The target is small ribosomal subunit protein uS17 from Pseudomonadota.

Target sequence: MTTTSENKLTRKTLGTVTSDKMQKSATVLVERKIKHPVYGKYIKKSNKIHVHDELNVCQVGDTVLIEECAPISKTKSWKLSKVISDNSKGQEQ

Starting antibody Fv, with heavy and light chains each numbered sequentially: VH: EVQLQQSGPELVKPGASVKMSCKASGYAFALHRMHWNKQSHGKSLEWIGYIFPLFDIIGYNHKFKGKATLTVDKSSSTAYMDVRTLTSEDSAVYYCGREYKKILDYWGQGTTLTVSS VL: DVLMTQTPLSLPVSLGDQASISCRSSQTLQSSDGENFLEWYLQKPGQSPKLLIYKGSNRFSGVPDRFSGSGSGTDFTLKISRVEAEDLGVYYCFQNFHKPLTFGGGTKLEIK

All structures and binding changes described here are computer predictions, with none measured in the lab.

What happens on mutating heavy tyrosine 50 to tryptophan and heavy isoleucine 57 to histidine? The design ranks far worse than the start, which is kept. Tyr50 originally rests against target Asp86, and Ile57 against target Val83. The mutant cannot be placed reliably on the target, so its contacts are unknown, but a larger ring and a polar replacement may fit this stretch poorly.

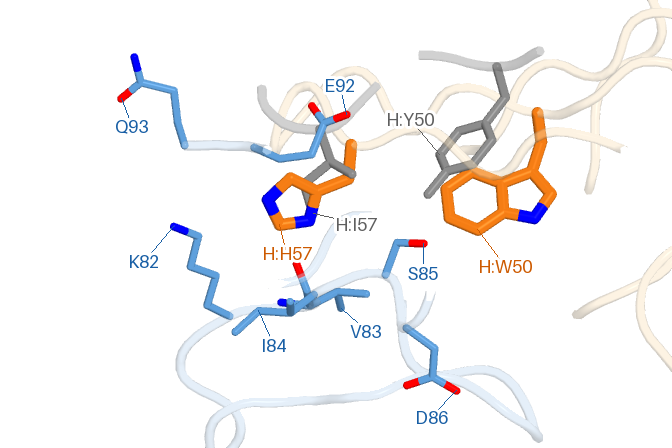
Heavy tyrosine 50 to tryptophan and isoleucine 57 to histidine near target Val83 and Asp86, with old side chains gray, new ones orange and target residues blue. Only one of the repeated predictions is pictured each time, with dashes for its possible hydrogen bonds; some don't hold up in repeat predictions, and the text doesn't count them.

How does the design fare with heavy arginine 33 to phenylalanine and light lysine 99 to leucine? The predicted effect is strongly negative. Arg33 hydrogen-bonds to target Gln59 and forms a salt bridge with target Asp62, while Lys99 pairs with target Asp86. Neither hydrophobic replacement can supply such bonds, which may explain why no dependable binding position emerges.

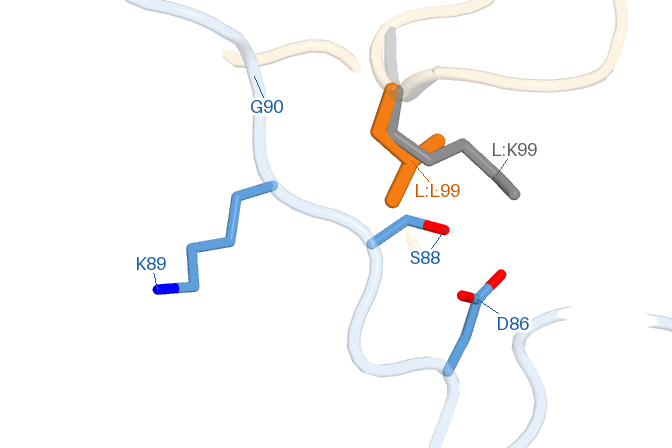
Light lysine 99 to leucine, overlaid on the earlier pose near target Asp86 and Lys89.

What about heavy phenylalanine 52 to leucine with light phenylalanine 97 to glycine? This is computed to be highly unfavorable, and the complex becomes uncertain. Phe52 covers target Val57 and Val83, a hydrophobic patch that leucine may fill less well. Phe97 has no consistent target contact, though glycine could loosen its loop.

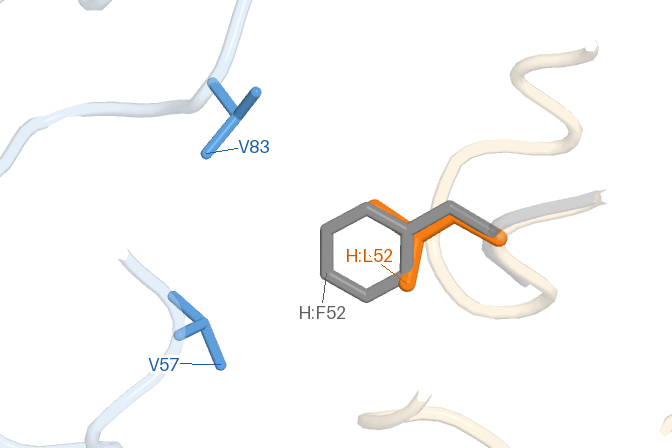
Heavy phenylalanine 52 to leucine, overlaid on the earlier pose beside target Val57 and Val83.

What comes of heavy phenylalanine 55 to tyrosine and light lysine 99 to serine? The design ranks better and becomes the best design so far. Tyr55 keeps the ring's contacts with target Lys82 and Val83. Light position 99 gives up its salt bridge to target Asp86 and instead lies against target Lys89, plausibly an easier neighbor for a small, neutral residue. Heavy Arg33 also gains a hydrogen bond to the target's Val57 backbone. Both mutations carry forward, though their separate effects are unknown.

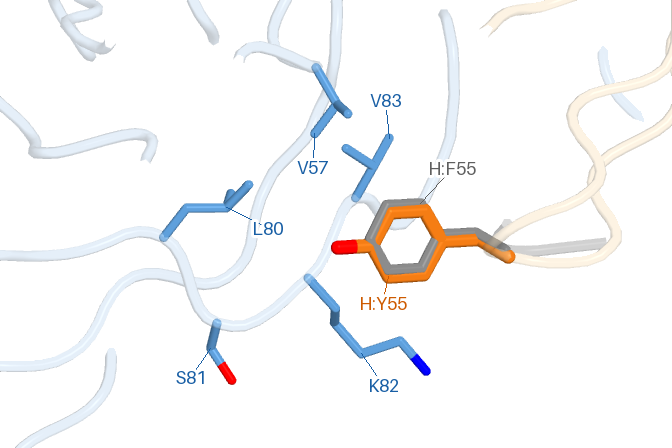
Heavy phenylalanine 55 to tyrosine beside target Lys82 and Val83.

Where do heavy leucine 31 to tyrosine, isoleucine 57 to valine and lysine 102 to arginine lead? The predicted effect is negative relative to the best design so far, so they are dropped. Tyr31 retains target Leu55 but loses target Val57, and the shorter heavy Val57 exchanges target Val83 for Ile84. Arg102 keeps a hydrogen bond to the target's Val60 backbone and adds one to Asn87, but no longer nestles against Gln59 and Val60. Heavy Lys101 also trades its bonds to target Asn56 and Cys58 for one to Asp20. The new bonds may not repay the lost packing.

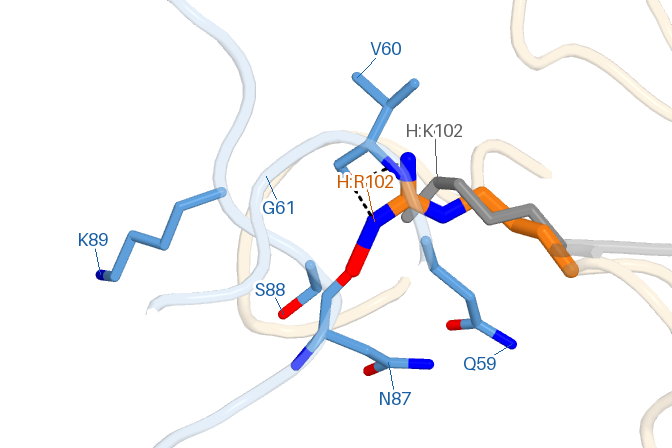
Heavy lysine 102 to arginine near target Gln59, Val60 and Asn87.

What is the effect of heavy glycine 59 to glutamine, heavy tyrosine 100 to phenylalanine and light phenylalanine 37 to tyrosine? The ranking is essentially unchanged, and the mutations are not kept. Heavy Gln59 only grazes target Asp86, Phe100 lacks the hydroxyl that bonded to target Gln23, and Tyr37 stays against target Val60. Heavy Tyr50 gains a hydrogen bond to target Asp86, while light Asp33 loses one to target Ser19 and heavy Arg33 loses its backbone partner. The gains and losses may roughly cancel.

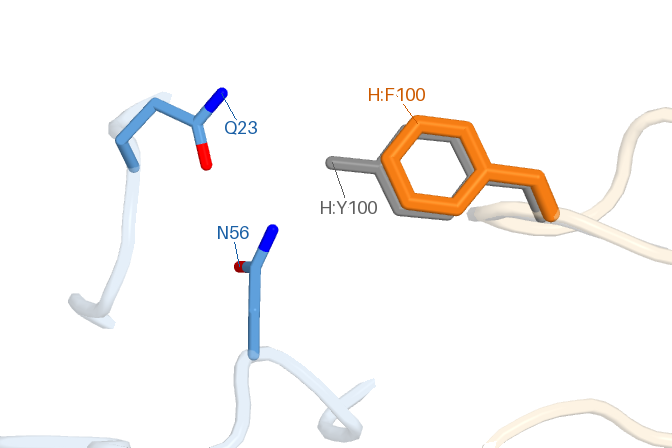
Heavy tyrosine 100 to phenylalanine near target Gln23 and Asn56.

How do heavy arginine 33 to lysine, tyrosine 55 to tryptophan and tyrosine 100 to phenylalanine work together? The design ranks much worse, with no trustworthy placement. Phe100 was tolerated in the previous design, so suspicion falls on the other mutations. Lysine keeps the charge but lacks arginine's branched tip for bonding across target Val57, Gln59 and Asp62, and tryptophan may crowd target Lys82 and Val83.

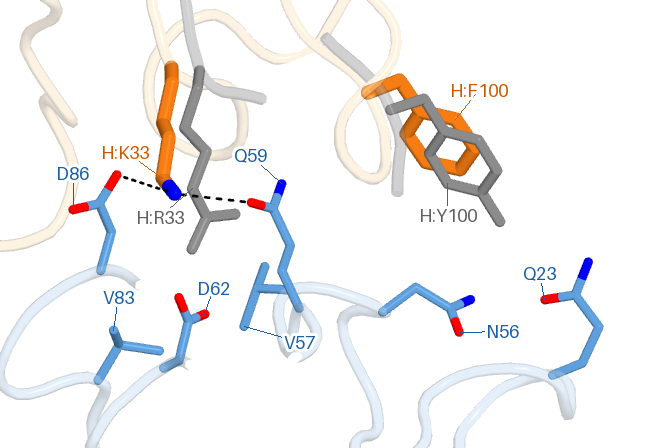
Heavy arginine 33 to lysine and tyrosine 100 to phenylalanine, with target Gln23, Val57, Gln59 and Asp62.

What follows from heavy lysine 102 to isoleucine and light glutamate 35 to phenylalanine? The pair is computed to be very unfavorable and leaves the binding position unresolved. Lys102 lies along target Gln59 and Val60 and bonds to the Val60 backbone. Glu35 touches target Lys21 but sits near the like-charged Asp20. Phenylalanine would remove that repulsion, yet hydrophobic side chains may suit these largely polar surroundings badly.

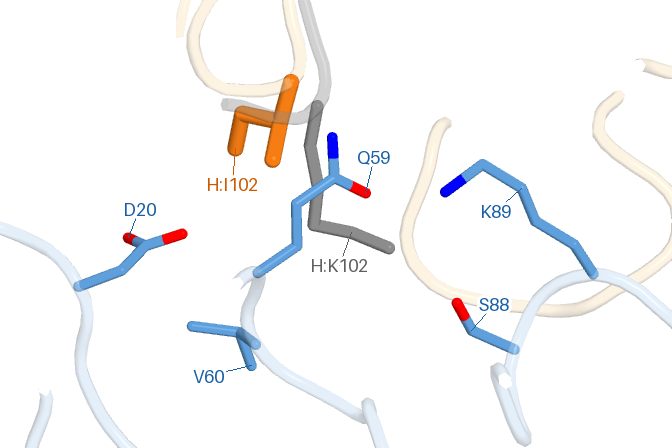
Heavy lysine 102 to isoleucine, overlaid on the earlier pose near target Gln59 and Val60.

And heavy tyrosine 55 to glycine with heavy tyrosine 100 to histidine? The predicted effect is sharply negative, and no reliable complex results. Glycine removes the ring that covered target Lys82 and Val83, and the shorter histidine may not reach target Gln23. Since an earlier design tolerated losing the Gln23 bond, the missing ring seems the likelier cause.

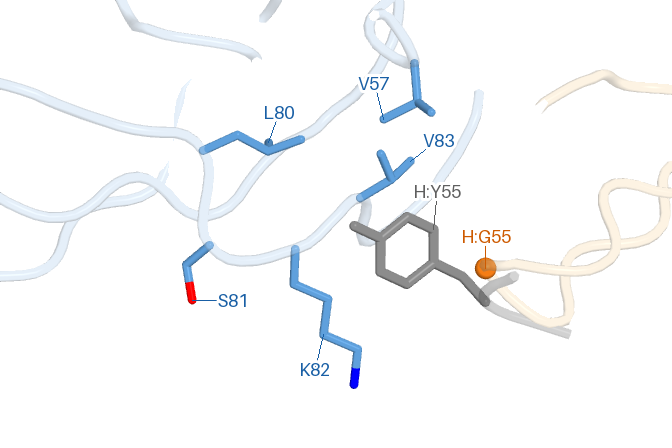
Heavy tyrosine 55 to glycine beside target Lys82 and Val83.

What do heavy leucine 31 to proline, arginine 33 to lysine and isoleucine 57 to proline do? They rank far worse, without a credible placement. The original residues reach target Leu55 and Val57, Gln59 and Asp62, and Val83 and Ser85, respectively. Prolines could distort both loops, and lysine may again fail to reproduce arginine's bonds.

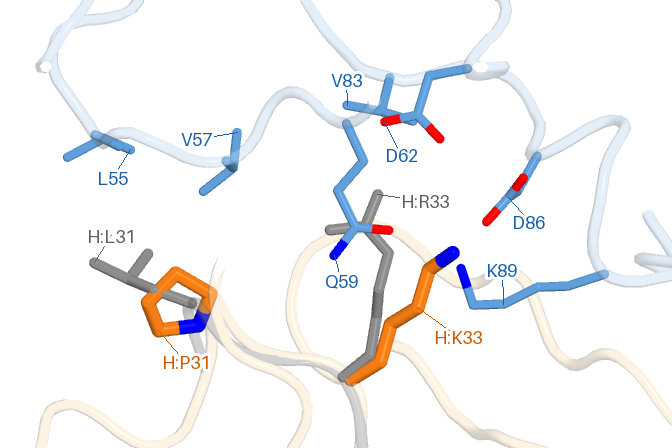
Heavy leucine 31 to proline and arginine 33 to lysine, overlaid on the earlier pose near target Leu55, Val57 and Asp62.

How does the model treat heavy leucine 31 to alanine, heavy tyrosine 55 to phenylalanine and light serine 99 to leucine? The combination is computed to be strongly unfavorable. Ala31 loses target Leu55 and only brushes Val57, while Phe55 preserves the ring's contacts. Leu99 meets target Ser88 and Gln91 instead of Lys89. The antibody shifts, and heavy Lys102 loses its packing against target Val60. Too little side chain at heavy 31, or too much at light 99, could be responsible.

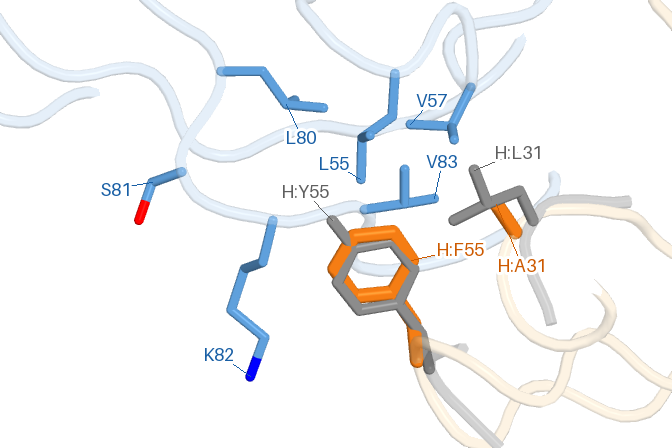
Heavy leucine 31 to alanine and tyrosine 55 to phenylalanine, with target Leu55, Val57, Lys82 and Val83.

What if heavy leucine 31 to tyrosine and lysine 102 to arginine are tried with heavy Ile57 left in place? The design ranks worse, so the earlier decline with this pair did not require valine. Tyr31 again misses target Val57. Arg102 forms a salt bridge with target Asp86 but loses packing against Val60, and heavy Lys101 loses its bond to the target's Cys58 backbone. An added salt bridge does not guarantee a better prediction.

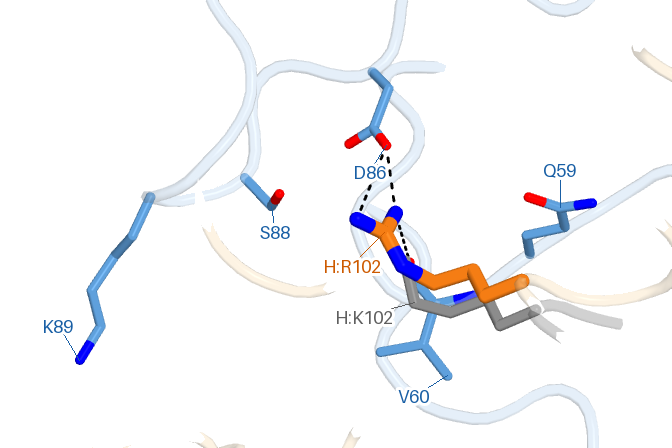
Heavy lysine 102 to arginine near target Gln59, Val60 and Asp86.

How do heavy isoleucine 57 to tyrosine and light phenylalanine 97 to leucine compare? Their predicted effect is negative by a wide margin. Tyr57 keeps target Ser85 but loses Val83, perhaps because a long ring fits there less well than a branched aliphatic chain. Light position 97 merely swaps a faint contact with target Val60 for one with Ser88, and light Ser99 gains a bond to the target's Lys89 backbone.

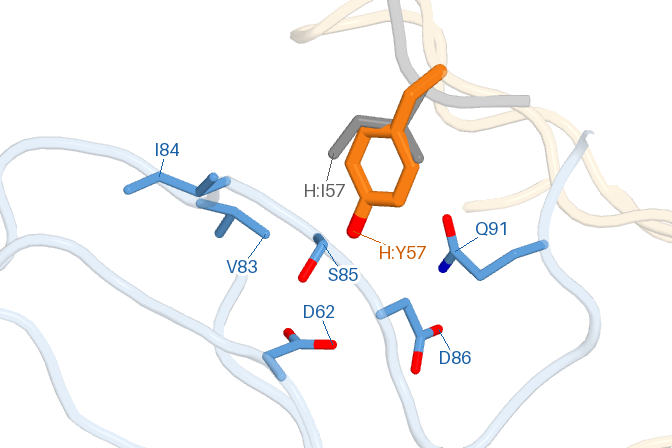
Heavy isoleucine 57 to tyrosine near target Val83 and Ser85.

What results from heavy arginine 33 to methionine, heavy isoleucine 57 to valine and light serine 99 to glycine? The design ranks far worse and cannot be positioned with confidence. Methionine is long but cannot replace arginine's bonds to target Val57, Gln59 and Asp62. The other mutations trim side chains that touched target Val83, Ser85 and Lys89, which may add to the loss.

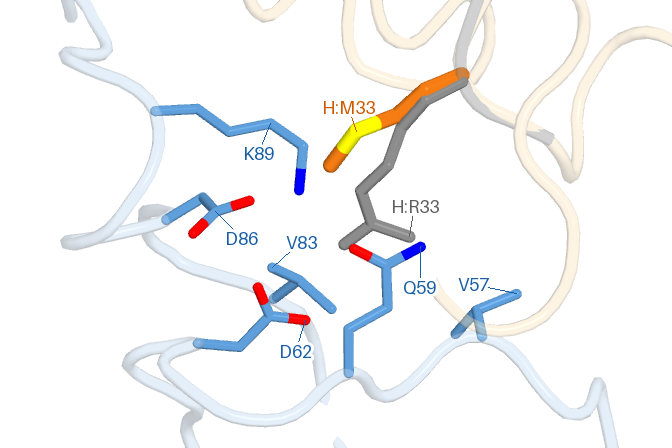
Heavy arginine 33 to methionine, overlaid on the earlier pose near target Val57, Gln59 and Asp62.

What happens with heavy isoleucine 57 to leucine, light glutamate 35 to glutamine and light histidine 98 to threonine? This is computed to be favorable, and all three enter the best design so far. Leu57 adds target Ile84 to the Val83 and Ser85 contacts. Gln35 still touches target Lys21 and replaces a like-charge encounter with Asp20 by a hydrogen bond. Thr98 just skims target Ser88, and heavy Trp47 now meets target Lys89.

Broader packing and relieved repulsion are plausible reasons, though no mutation is isolated. Light Asp33 now lies near target Asp20, and heavy Phe52 loses target Val83. Heavy Leu31 loses target Val57 and heavy Lys101 switches from target Cys58 to Asp20, so those changes alone need not explain earlier declines.

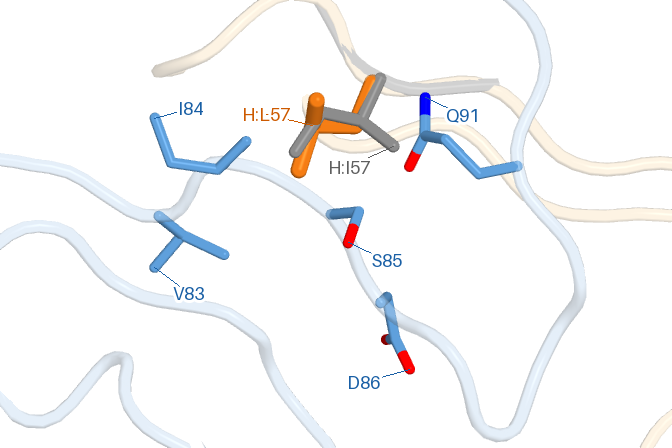
Heavy isoleucine 57 to leucine along target Val83, Ile84 and Ser85.

Where does the design go with heavy leucine 57 to glycine, light aspartate 33 to tyrosine and light serine 99 to glycine? It ranks much worse than the best design so far. Gly57 loses all of leucine's contacts. Tyr33 abandons the bonds to target Ser19 and Lys21 for contacts with Thr18 and Lys48. Gly99 keeps a backbone bond to target Ser88 but loses Lys89, and the heavy chain's hold on target Glu92 loosens. Thinning several contact sites at once probably explains the drop.

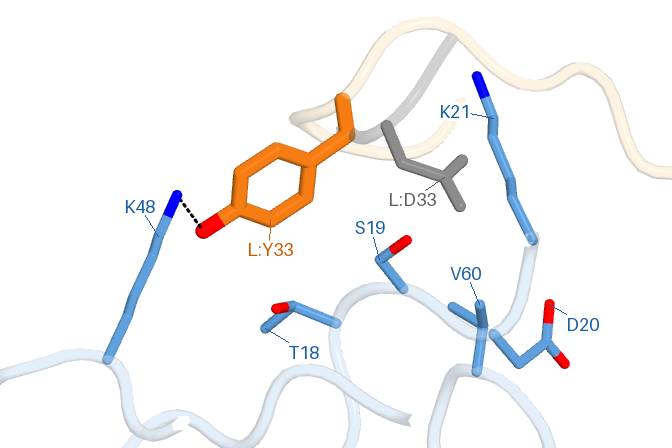
Light aspartate 33 to tyrosine near target Thr18, Ser19, Lys21 and Lys48.

What about heavy isoleucine 58 to histidine, heavy lysine 102 to threonine and light serine 99 to threonine? The predicted effect is heavily negative. Heavy position 58 loses its backbone bond to target Glu92. Thr102 escapes the like charge of target Lys89 but gives up a bond to Ser88, and Thr99 loses steady contact with both. Target Lys89 leaves heavy His35 for light Phe37, Asn96 and Phe97, suggesting that this end of the target settles less favorably.

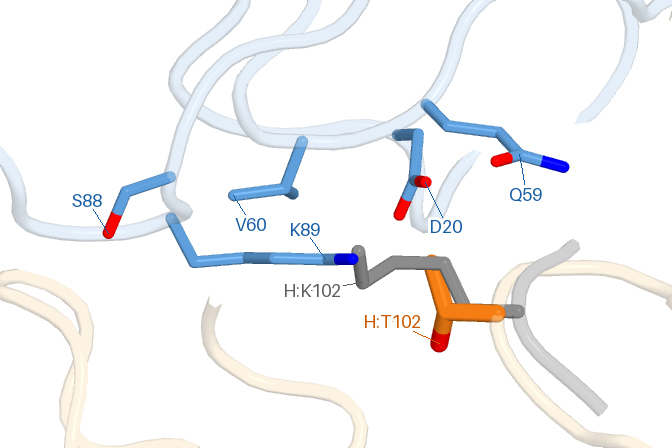
Heavy lysine 102 to threonine near target Gln59, Ser88 and Lys89.

How do heavy lysine 102 to arginine, light aspartate 33 to glycine and light phenylalanine 97 to leucine fare? They are computed to be very unfavorable. Arg102 keeps lysine's contacts and adds a salt bridge to target Asp86, while Leu97 remains marginal at target Ser88. Gly33 loses the hydrogen bonds to target Ser19 and Lys21, a plausible main cost, and heavy Lys101 also loses its bond to the target's Asp20 backbone.

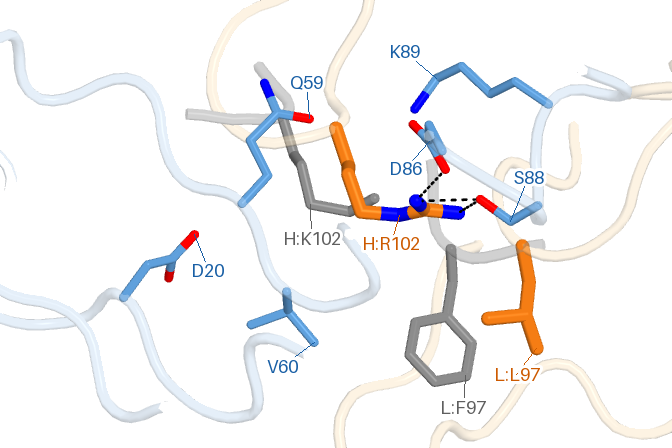
Heavy lysine 102 to arginine and light phenylalanine 97 to leucine, with target Gln59, Asp86, Ser88 and Lys89.

Which design is best overall? It combines heavy phenylalanine 55 to tyrosine and isoleucine 57 to leucine with light glutamate 35 to glutamine, histidine 98 to threonine and lysine 99 to serine. It ranks far better than the start, with a predicted interface of moderate confidence.

Final sequence: VH: EVQLQQSGPELVKPGASVKMSCKASGYAFALHRMHWNKQSHGKSLEWIGYIFPLYDLIGYNHKFKGKATLTVDKSSSTAYMDVRTLTSEDSAVYYCGREYKKILDYWGQGTTLTVSS VL: DVLMTQTPLSLPVSLGDQASISCRSSQTLQSSDGQNFLEWYLQKPGQSPKLLIYKGSNRFSGVPDRFSGSGSGTDFTLKISRVEAEDLGVYYCFQNFTSPLTFGGGTKLEIK

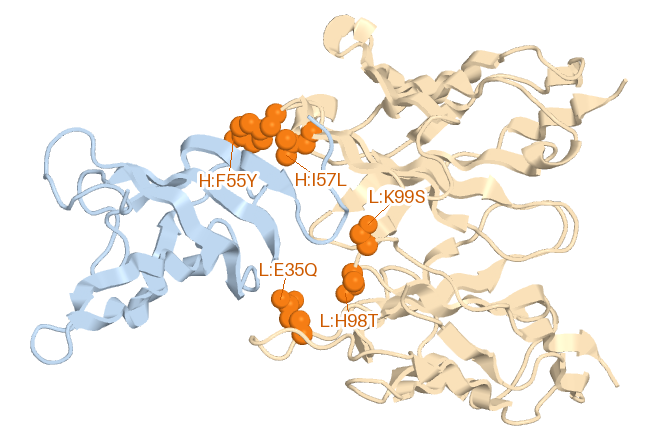
The whole final complex, with the target pale blue, the antibody pale orange and side chains that differ from the start as orange spheres.

What does this target want from a binder? The predictions favor hydrophobic cover over target Leu55, Val57 and Lys82 to Ser85, supplied by heavy Leu31, Phe52, Tyr55 and Leu57. In the polar center they favor heavy Arg33, which reaches target Asp62, Asp86 and the Val57 backbone, with heavy Glu99 bonding to target Gln59 and Lys89 and heavy Lys102 to target Ser88. On the light chain, they favor Asp33 for target Ser19 and Lys21, neutral Gln35 beside target Asp20, and a small, polar Ser99 at target Ser88 and Lys89.

The predictions argue against replacing heavy Arg33 or Lys102, even with the same charge, and against glycine or proline at contact sites. They also disfavor rings at heavy 57 and larger side chains at light 99. Every design changed several residues, so these preferences are inferred from combinations.